Study Guide: A Designed Minibinder and a Pseudomonas Type III Secretion Protein

On a helix near the start of the target, a bulky tryptophan stands among small alanines. It offers a broad aromatic face and a polar ring nitrogen, so a binder can meet it with flat, greasy surface or with a hydrogen-bonding group. The target is a type III secretion protein from Pseudomonas, and the sequence shown may be only one domain of it. Bacteria use type III secretion systems to deliver proteins into host cells.

Target sequence: MTDALAWAQWWAFPWRTAHADWGNFSHEALYRSCHVAASATLGISPCLAPPLSITVLRLTQVSEQTLVRALALVDHISHSTAASFLPEGEQLWCRRFSKALPPNTLPLDDDAALQLLRLWVEPAIWQRLRLRFARQRVLELEKNERFFQDTRSRLDTLWQAVVWRITTLPGSDAPTDSNRLDTNDVMPPNT

The tryptophan is W11. Around it lie A4, L5, A8, Q9, A12 and R16 on helices, with R32, H35 and R128 also helical, while T2, F13, P46, C47, L48 and A49 sit in loops. The site therefore mixes greasy patches with positive charge.

The binder is a 65-residue minibinder, and its starting version has no pose that the modelling supports with confidence.

Starting binder sequence: MFSFFEEFERLLERIGDDTLLLIVFVIFQEAMYEFRKKGLDVDDPEFREYFRSLFDIFKEEERKR

Backbone model:
């Protein structure tokens, strides 16, 4: 399946990769009235599918365990003193990467990584992407106001680097299907 | 009215994968809803350009099969 098709599929049926807390939805809810009802139940408004975002698409494809790892990396980059379950090599990577970013980017509350994700993506993307996380966690996050609008470039760099790392260096659940065409293209080039 | 929907239905009939059919159908419904909110319809150039990009995606998938 191409990335463009996977993006369209996710946009149409974001609940297929949803955290269990959002309910049990089958693809038989694809008939017109069932799809509208499922969308309304999940707080999803109809919206044109935006252009493919490779970084967001990868976040929709990775396992829940890998997604937890991604958020832990973002938390550690944002709070270099935060306790972390990350291996020491990953903590070192986070510290090195955070030096390329200003250390005090936002007044972050609880769940800094999820707050940064919500600030980074467009609202229509957030309505669908939030399904990847526990429902209560999302509802608590959404009580907060969104402040900063001019950190977009920094957030692009942050999420692209983290997603690249979780998809090219093994945890247990790297995406498997789309990267089986060429097995020797694992390493990024040094520019 | 009849020409755009007729072409769209013919594309759906040519797609042999039920999953692709369902994706196309849902995205079409969401696009129709968005354009109706703006008071636009299937004859609008923005609507046609949006769907042309989707058709290209599905045509490319069929060539790979």
């Amino acid at each position: 399946m191409t990335d463009a098709l996977a993006w369209a599929q996710w946009w149409a049926f974001p609940w297929r990769t949803a955290h269990a807390d959002w309910g049990n939805f089958s693809h038989e809810a694809l008939y017109r009235s069932c799809h509208v009802a499922a969308s309304a139940t999940l707080g999803i408004s109809p919206c044109l599918a935006p252009p493919l975002s490779i970084t967001v698409l990868r976040l929709t494809q990775v396992s829940e365990q890998t997604l937890v790892r991604a958020l832990a990396l973002v938390d550690h980059i944002s709070h270099s003193t935060a306790a972390s379950f990350l291996p020491e090599g990953e903590q070192l990577w986070c510290r090195r990467f955070s030096k390329a970013l200003p250390p005090n980017t936002l007044p972050l509350d609880d769940d800094a990584a999820l707050q940064l994700l919500r600030l980074w993506v467009e609202p229509a993307i957030w309505q669908r992407l939030r399904l990847r996380f526990a429902r209560q966690r999302v509802l608590e996050l959404e009580k907060n106001e969104r402040f900063f609008q001019d950190t977009r470039s920094r957030l692009d760099t942050l999420w692209q680097a983290v997603v690249w790392r979780i998809t090219t260096l093994p945890g247990s659940d790297a995406p498997t299907d789309s990267n089986r065409l060429d097995t020797n293209d694992v390493m990024p080039p040094n520019t | 009215m009849f020409s755009f929907f007729e072409e769209f239905e013919r594309l759906l009939e040519r797609i042999g994968d039920d999953t692709l059919l369902l994706i196309v159908f849902v995205i079409f419904q969401e696009a129709m809803y968005e354009f109706r909110k703006k008071g636009l319809d299937v004859d609008d150039p923005e609507f046609r350009e949006y769907f042309r990009s989707l058709f290209d995606i599905f045509k490319e998938e069929e060539r790979k099969r």

Structures and outcomes alike are computed, not measured in a lab. Each variant below is compared with the template, meaning the best design so far, and a mutation joins the template only if it is predicted to improve on it.

Variant 1. What does Y to H at position 50, on helix 3 of the binder, do to the predicted strength of the complex?

Prediction: Weakens it. The template stays as it is. Histidine is smaller than tyrosine and lacks its hydroxyl, but neither version has a reliable pose, so no contact can be blamed.

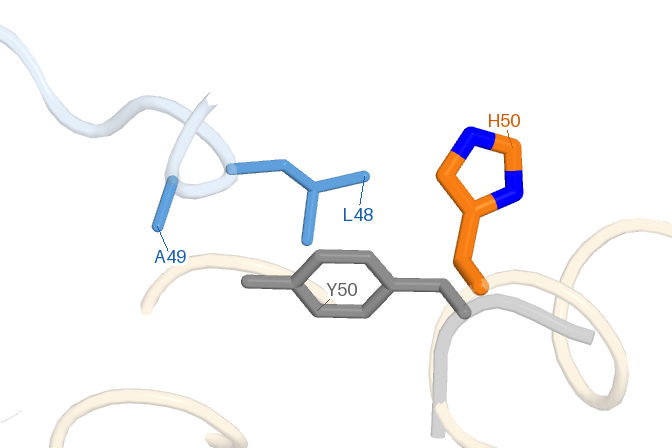
Close-up of Y to H at position 50, with the old side chain in gray, the new one in orange, and target residues L48 and A49 in blue. These views use one predicted model apiece and draw its polar contacts as dashes; only those that persist from model to model count as bonds in the text.

Variant 2. Is V to A at position 26, on helix 2 of the binder, an upgrade over the running best for predicted binding?

Prediction: No, it's a downgrade. The template is unchanged. Alanine keeps the greasy character of valine but gives up bulk, which may matter here. Without a dependable pose before or after, that remains a guess.

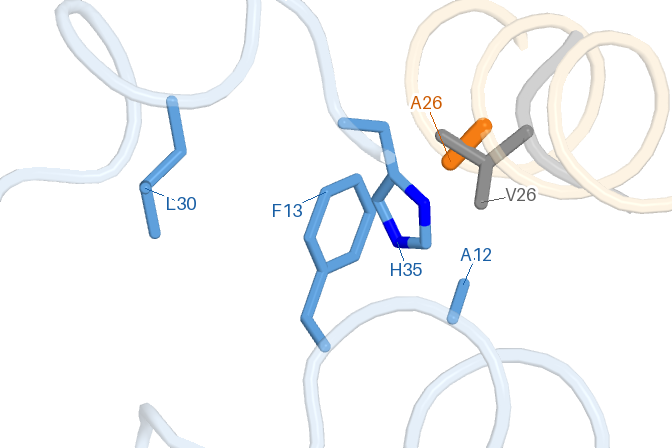
Close-up of V to A at position 26, with target residues A12, F13, L30 and H35.

Variant 3. True or false: I to L at position 23, on helix 2, makes the binder a weaker predicted binder of the target.

Prediction: True, it becomes weaker. The mutation is not kept. Isoleucine and leucine have the same atoms in a different branching pattern, so shape is the only real change. The interface is still not placed with confidence, and the contacts cannot say why shape would count.

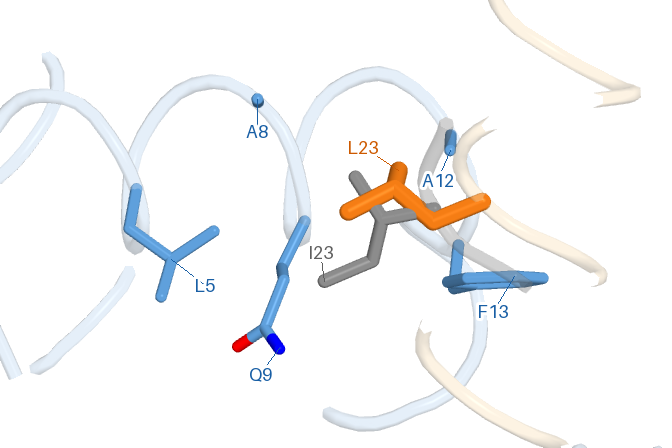
Close-up of I to L at position 23, with target residues L5, A8, Q9, A12 and F13.

Variant 4. Does Q to D at position 29, on helix 2, reduce predicted binding to the target?

Prediction: No, it increases it, and by a large margin. D29 joins the template. The mutation swaps a neutral side chain for a shorter, negatively charged one. Yet D29 makes no lasting contact with the target in the model, and the old Q29 had no reliable pose to compare, so the contacts leave this gain unexplained.

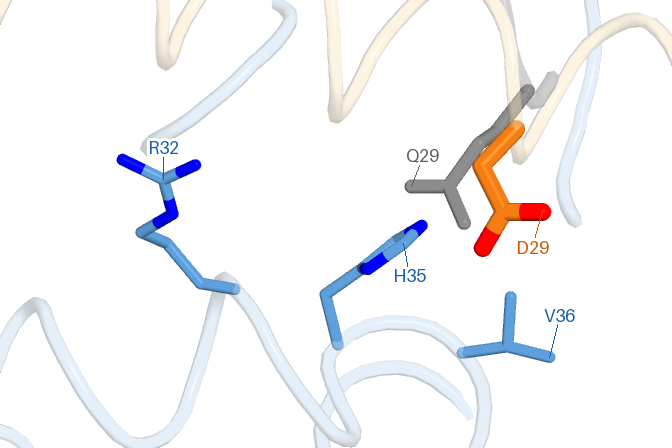
Close-up of Q to D at position 29, with target residues R32, H35 and V36.

Variant 5. True or false: I to Y at position 27, on helix 2, would boost the binder's predicted affinity for the target.

Prediction: True, affinity goes up, again by a large margin. Y27 joins D29 in the template. I27 rests against the target's A8 alone, whereas Y27 reaches A8, W11 and A49. The likely reason is that a larger, aromatic side chain covers more of this greasy patch. Elsewhere, the binder's E30 comes to lie against C47 and the Y50 side chain hydrogen-bonds to the backbone of A49, while E34 gives up a hydrogen bond to the backbone of L48.

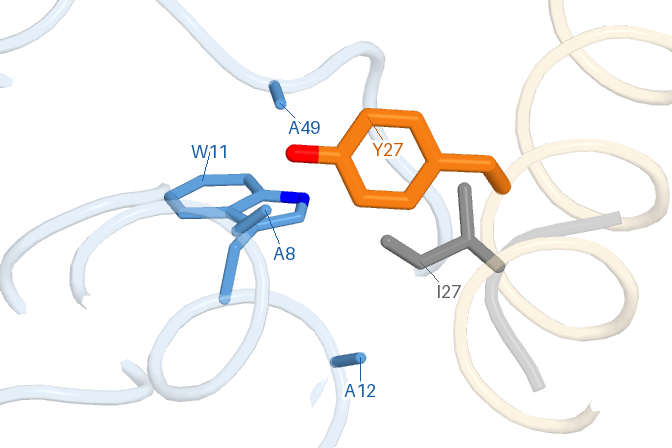
Close-up of I to Y at position 27, with target residues A8, W11, A12 and A49.

Variant 6. Could Y to A at position 33, on helix 2, cost the binder some of its predicted grip on the target?

Prediction: No, the grip stays about as before. With no gain, the template keeps Y33. The tyrosine lies against P46 of the target, and the much smaller alanine still touches the same proline. The bulk and hydroxyl of Y33 therefore seem to add little here.

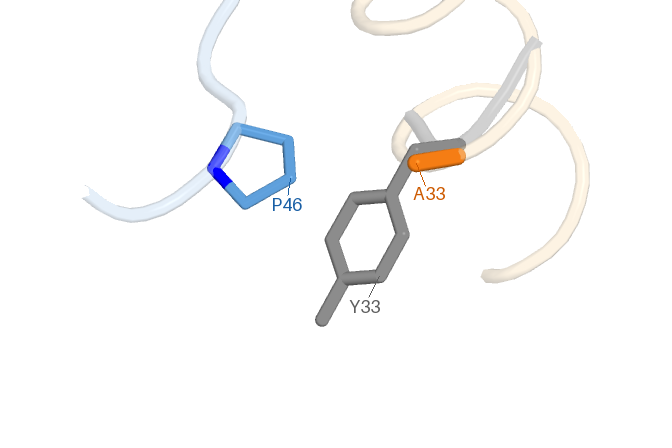
Close-up of Y to A at position 33, with target residue P46.

Variant 7. What does E to A at position 34, on helix 2, do to the predicted strength of the complex?

Prediction: Weakens it, severely. The template keeps E34. The glutamate sits against C47 and L48 of the target, and alanine retains only L48. The shorter side chain probably cannot cover both residues. Alanine also removes a negative charge, and this variant cannot separate the two effects.

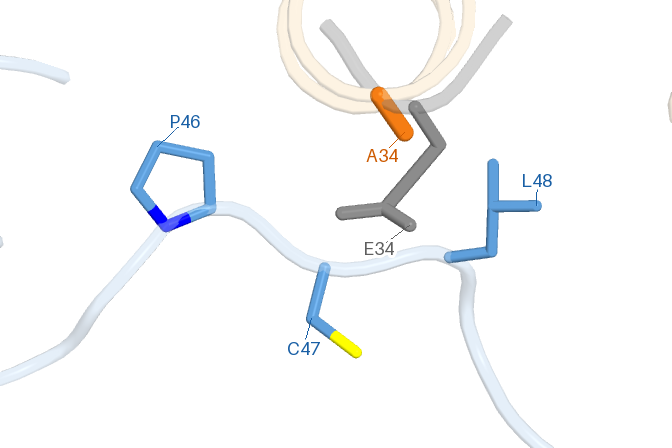
Close-up of E to A at position 34, with target residues P46, C47 and L48.

Variant 8. Is Y to M at position 27 an upgrade over the running best for predicted binding?

Prediction: No, it's a downgrade. Y27 stays. Methionine is greasy and fairly long, but it holds only A8 and loses the target's W11 and A49. That suggests the aromatic ring matters beyond simple greasiness. The binder's E30 also loses C47, while E34 regains a hydrogen bond to the backbone of L48, which is evidently not enough to compensate.

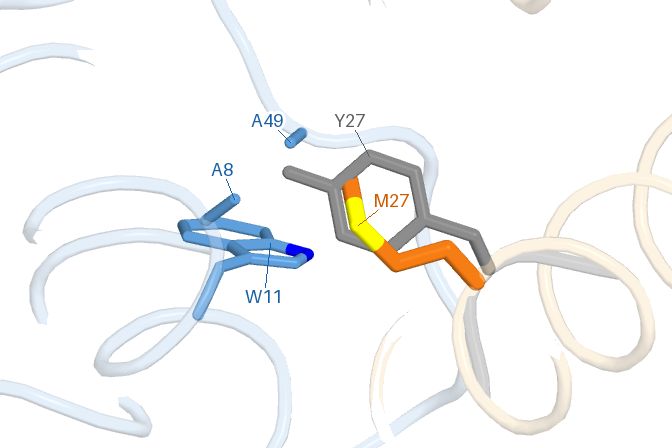
Close-up of Y to M at position 27, with target residues A8, W11 and A49.

Variant 9. True or false: T to W at position 19, on helix 2, makes the binder a weaker predicted binder of the target.

Prediction: False; its binding hardly shifts. The template keeps T19. The small threonine only grazes Q9, F13 and R16 of the target, while tryptophan settles against F13, R16 and L30. More contact brings no predicted gain, perhaps because this spot lies at the fringe of the interface.

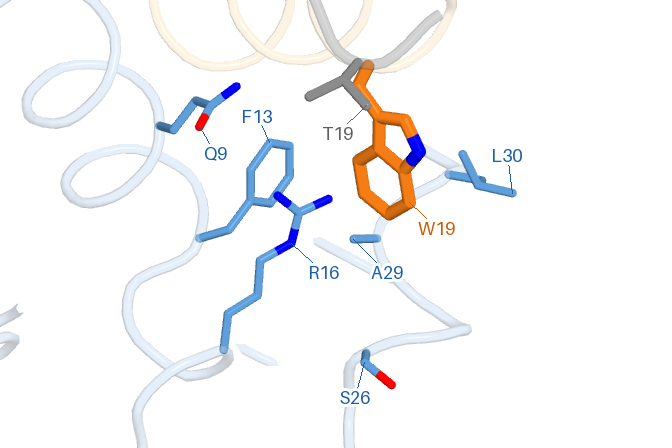
Close-up of T to W at position 19, with target residues Q9, F13, R16, S26, A29 and L30.

Variant 10. Does L to V at position 22, on helix 2, reduce predicted binding to the target?

Prediction: Yes, it reduces it greatly. L22 stays. Leucine touches both F13 and R32 of the target, and the shorter valine keeps only F13. The binder's Y27 also loses W11, so the harm may come partly from a shift next door. New hydrogen bonds from the binder's E61 to T2, one of them to its backbone, do not rescue the variant.

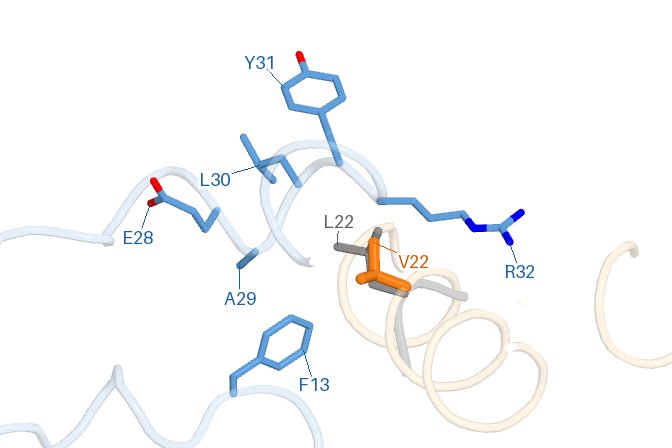
Close-up of L to V at position 22, with target residues F13, E28, A29, L30, Y31 and R32.

Variant 11. True or false: E to G at position 61, on helix 3, would boost the binder's predicted affinity for the target.

Prediction: False; affinity goes down, and steeply. E61 stays. The glutamate lies against L5 of the target, and glycine, with no side chain beyond a hydrogen, leaves that contact empty. Glycine also tends to loosen helices, so the lost contact may not be the whole story.

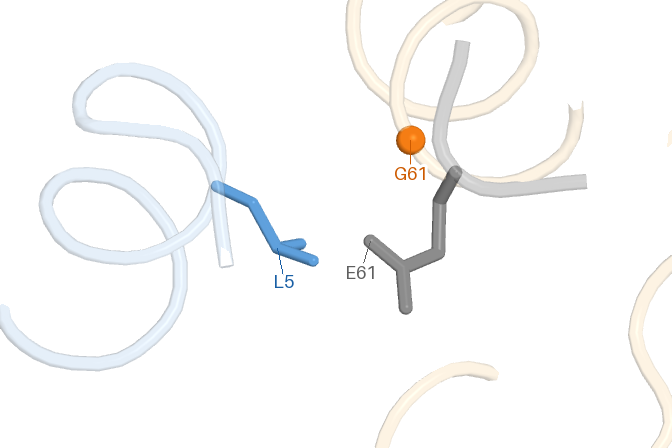
Close-up of E to G at position 61, with target residue L5.

Variant 12. Could E to L at position 30, on helix 2, cost the binder some of its predicted grip on the target?

Prediction: Yes, the grip loosens. The template keeps E30. Glutamate hydrogen-bonds to W11, forms a salt bridge with R128 and rests on P46 and C47. Leucine is similar in size and still covers P46 and C47, but it has no charge, so both polar links vanish, which likely explains the loss. The binder's L22 also leaves R32 and F35 leaves L48, while V26 gains F13.

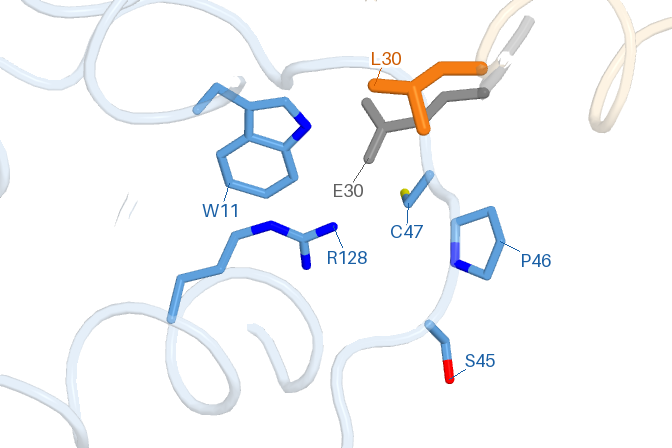
Close-up of E to L at position 30, with target residues W11, S45, P46, C47 and R128.

Variant 13. What does Y to D at position 27 do to the predicted strength of the complex?

Prediction: Weakens it, by a wide margin. Y27 stays. The tyrosine's contacts with A8, W11 and A49 all go, and aspartate makes only slight contact with L48. A small charged group is a poor match for this greasy patch. The damage spreads too: the binder's E30 loses both its hydrogen bond to W11 and its salt bridge with R128, and V26 loses A12.

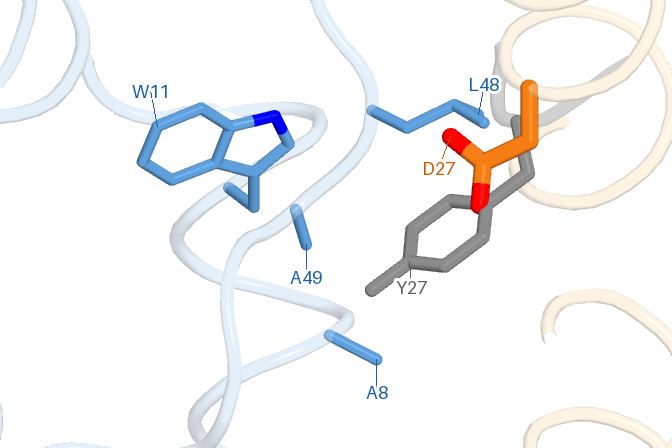
Close-up of Y to D at position 27, with target residues A8, W11, L48 and A49.

Variant 14. Is E to Y at position 60, on helix 3, an upgrade over the running best for predicted binding?

Prediction: No, it's a downgrade, and a large one. The template keeps E60. Glutamate has only a faint contact with T2 of the target, and tyrosine has none that lasts. The binder's E34 also lets go of C47. Losing so slight a contact at position 60 hardly accounts for so large a drop, so the cause stays open.

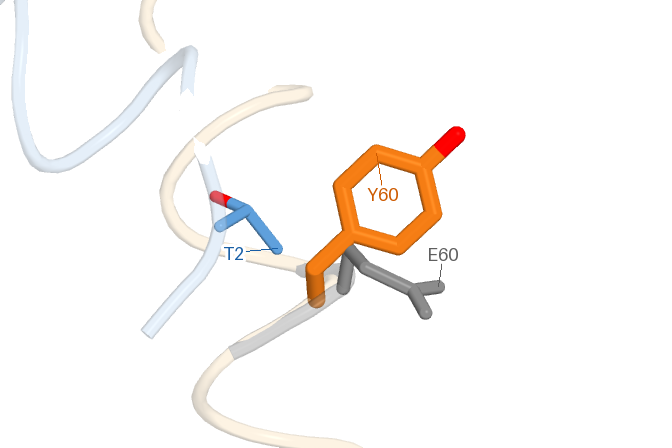
Close-up of E to Y at position 60, with target residue T2.

Variant 15. True or false: E to I at position 61 makes the binder a weaker predicted binder of the target.

Prediction: True, it becomes much weaker. E61 stays. Isoleucine keeps L5 and adds A4, which looks favorable in isolation. But the binder's I57 loses both A4 and L5, and F58 loses L5. The greasy newcomer appears to take the place of neighbors that already covered this patch.

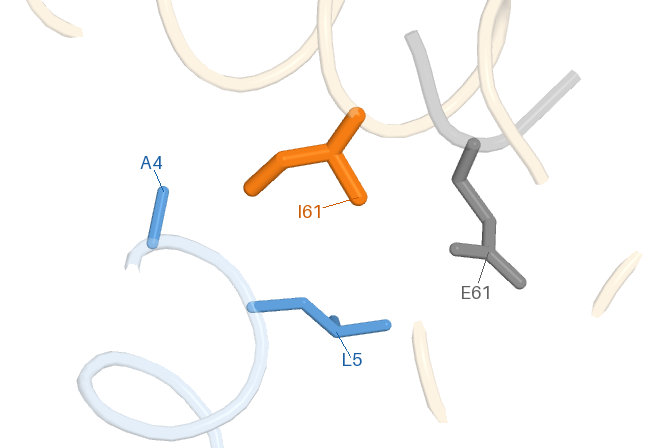
Close-up of E to I at position 61, with target residues A4 and L5.

Variant 16. Does E to D at position 60 reduce predicted binding to the target?

Prediction: Yes, it reduces it substantially. E60 stays. Aspartate keeps the negative charge but is shorter, and the faint touch on T2 disappears. The binder's E61 even gains a hydrogen bond to T2. Charge alone evidently does not satisfy this position, and the contacts do not show what else it needs.

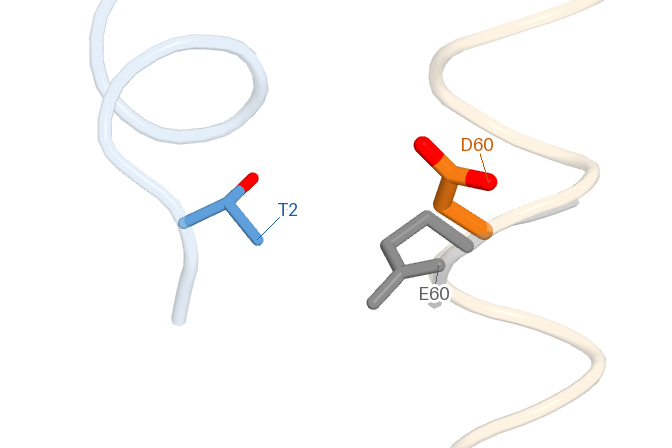
Close-up of E to D at position 60, with target residue T2.

Variant 17. True or false: K to N at position 64, on helix 3, would boost the binder's predicted affinity for the target.

Prediction: False; affinity stays level. The template keeps K64. Lysine lies along T2 of the target, while the shorter, uncharged asparagine only brushes it. The binder's L22 also loses R32, yet the outcome hardly moves, so neither contact seems decisive by itself.

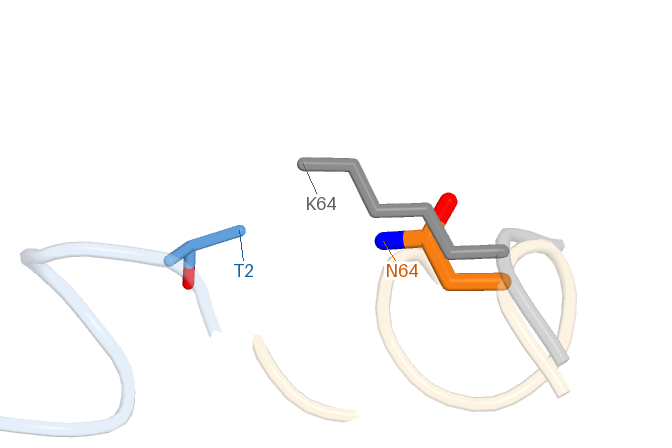
Close-up of K to N at position 64, with target residue T2.

The best design overall is therefore the starting binder with two mutations, Q to D at position 29 and I to Y at position 27. It is predicted to be far better than the start, and its modelled interface is now a confident one.

Final binder sequence: MFSFFEEFERLLERIGDDTLLLIVFVYFDEAMYEFRKKGLDVDDPEFREYFRSLFDIFKEEERKR

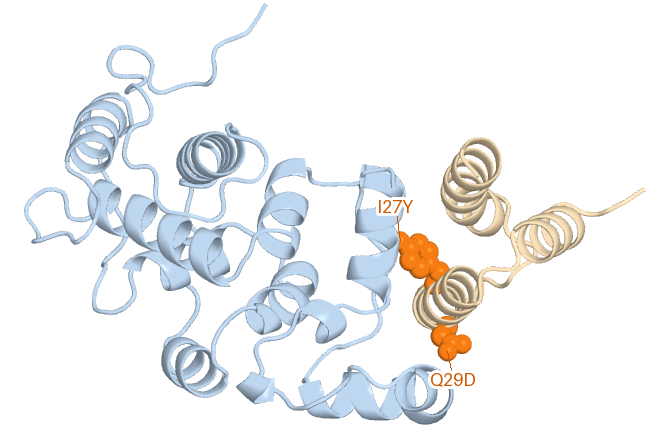
The whole final complex, with the target in pale blue, the binder in pale orange, and the side chains that differ from the start as orange spheres.

What does this target want from a binder? The predictions favor a helix 2 that pairs greasy contact with well-placed acids. Position 27 is the clearest case: tyrosine, which spans A8, W11 and A49, outranks isoleucine, methionine and aspartate, so a large aromatic is favored and a small charged group is best avoided. Position 30 favors glutamate, which can serve W11 and R128 together; a greasy replacement keeps the loop contacts but loses the polar ones. Position 34 also favors glutamate over alanine, beside C47 and L48, though size and charge remain tangled there. Position 22 favors leucine over the shorter valine.

On helix 3, the predictions favor glutamate at 61, where both an empty site and a greasy side chain do badly. I57 and F58 already cover A4 and L5, and are best left undisturbed. Glutamate is also favored at 60, over both tyrosine and aspartate, for reasons the contacts do not reveal.

Some lessons are looser. Aspartate at 29 is strongly favored over glutamine, without a visible contact to explain it. Y50, V26 and I23 each outrank the one replacement tried, but those comparisons were made before the pose was reliable. In the final model, Y50 meets L48 and the backbone of A49, V26 meets A12 and H35, and I23 meets Q9, A12 and F13, which fits with keeping them. Positions 19, 33 and 64 look tolerant, since the one change tried at each leaves predicted binding about level. The broader caution is that added contact is not always added predicted strength, and a new side chain should be judged by what it does to its neighbors as well.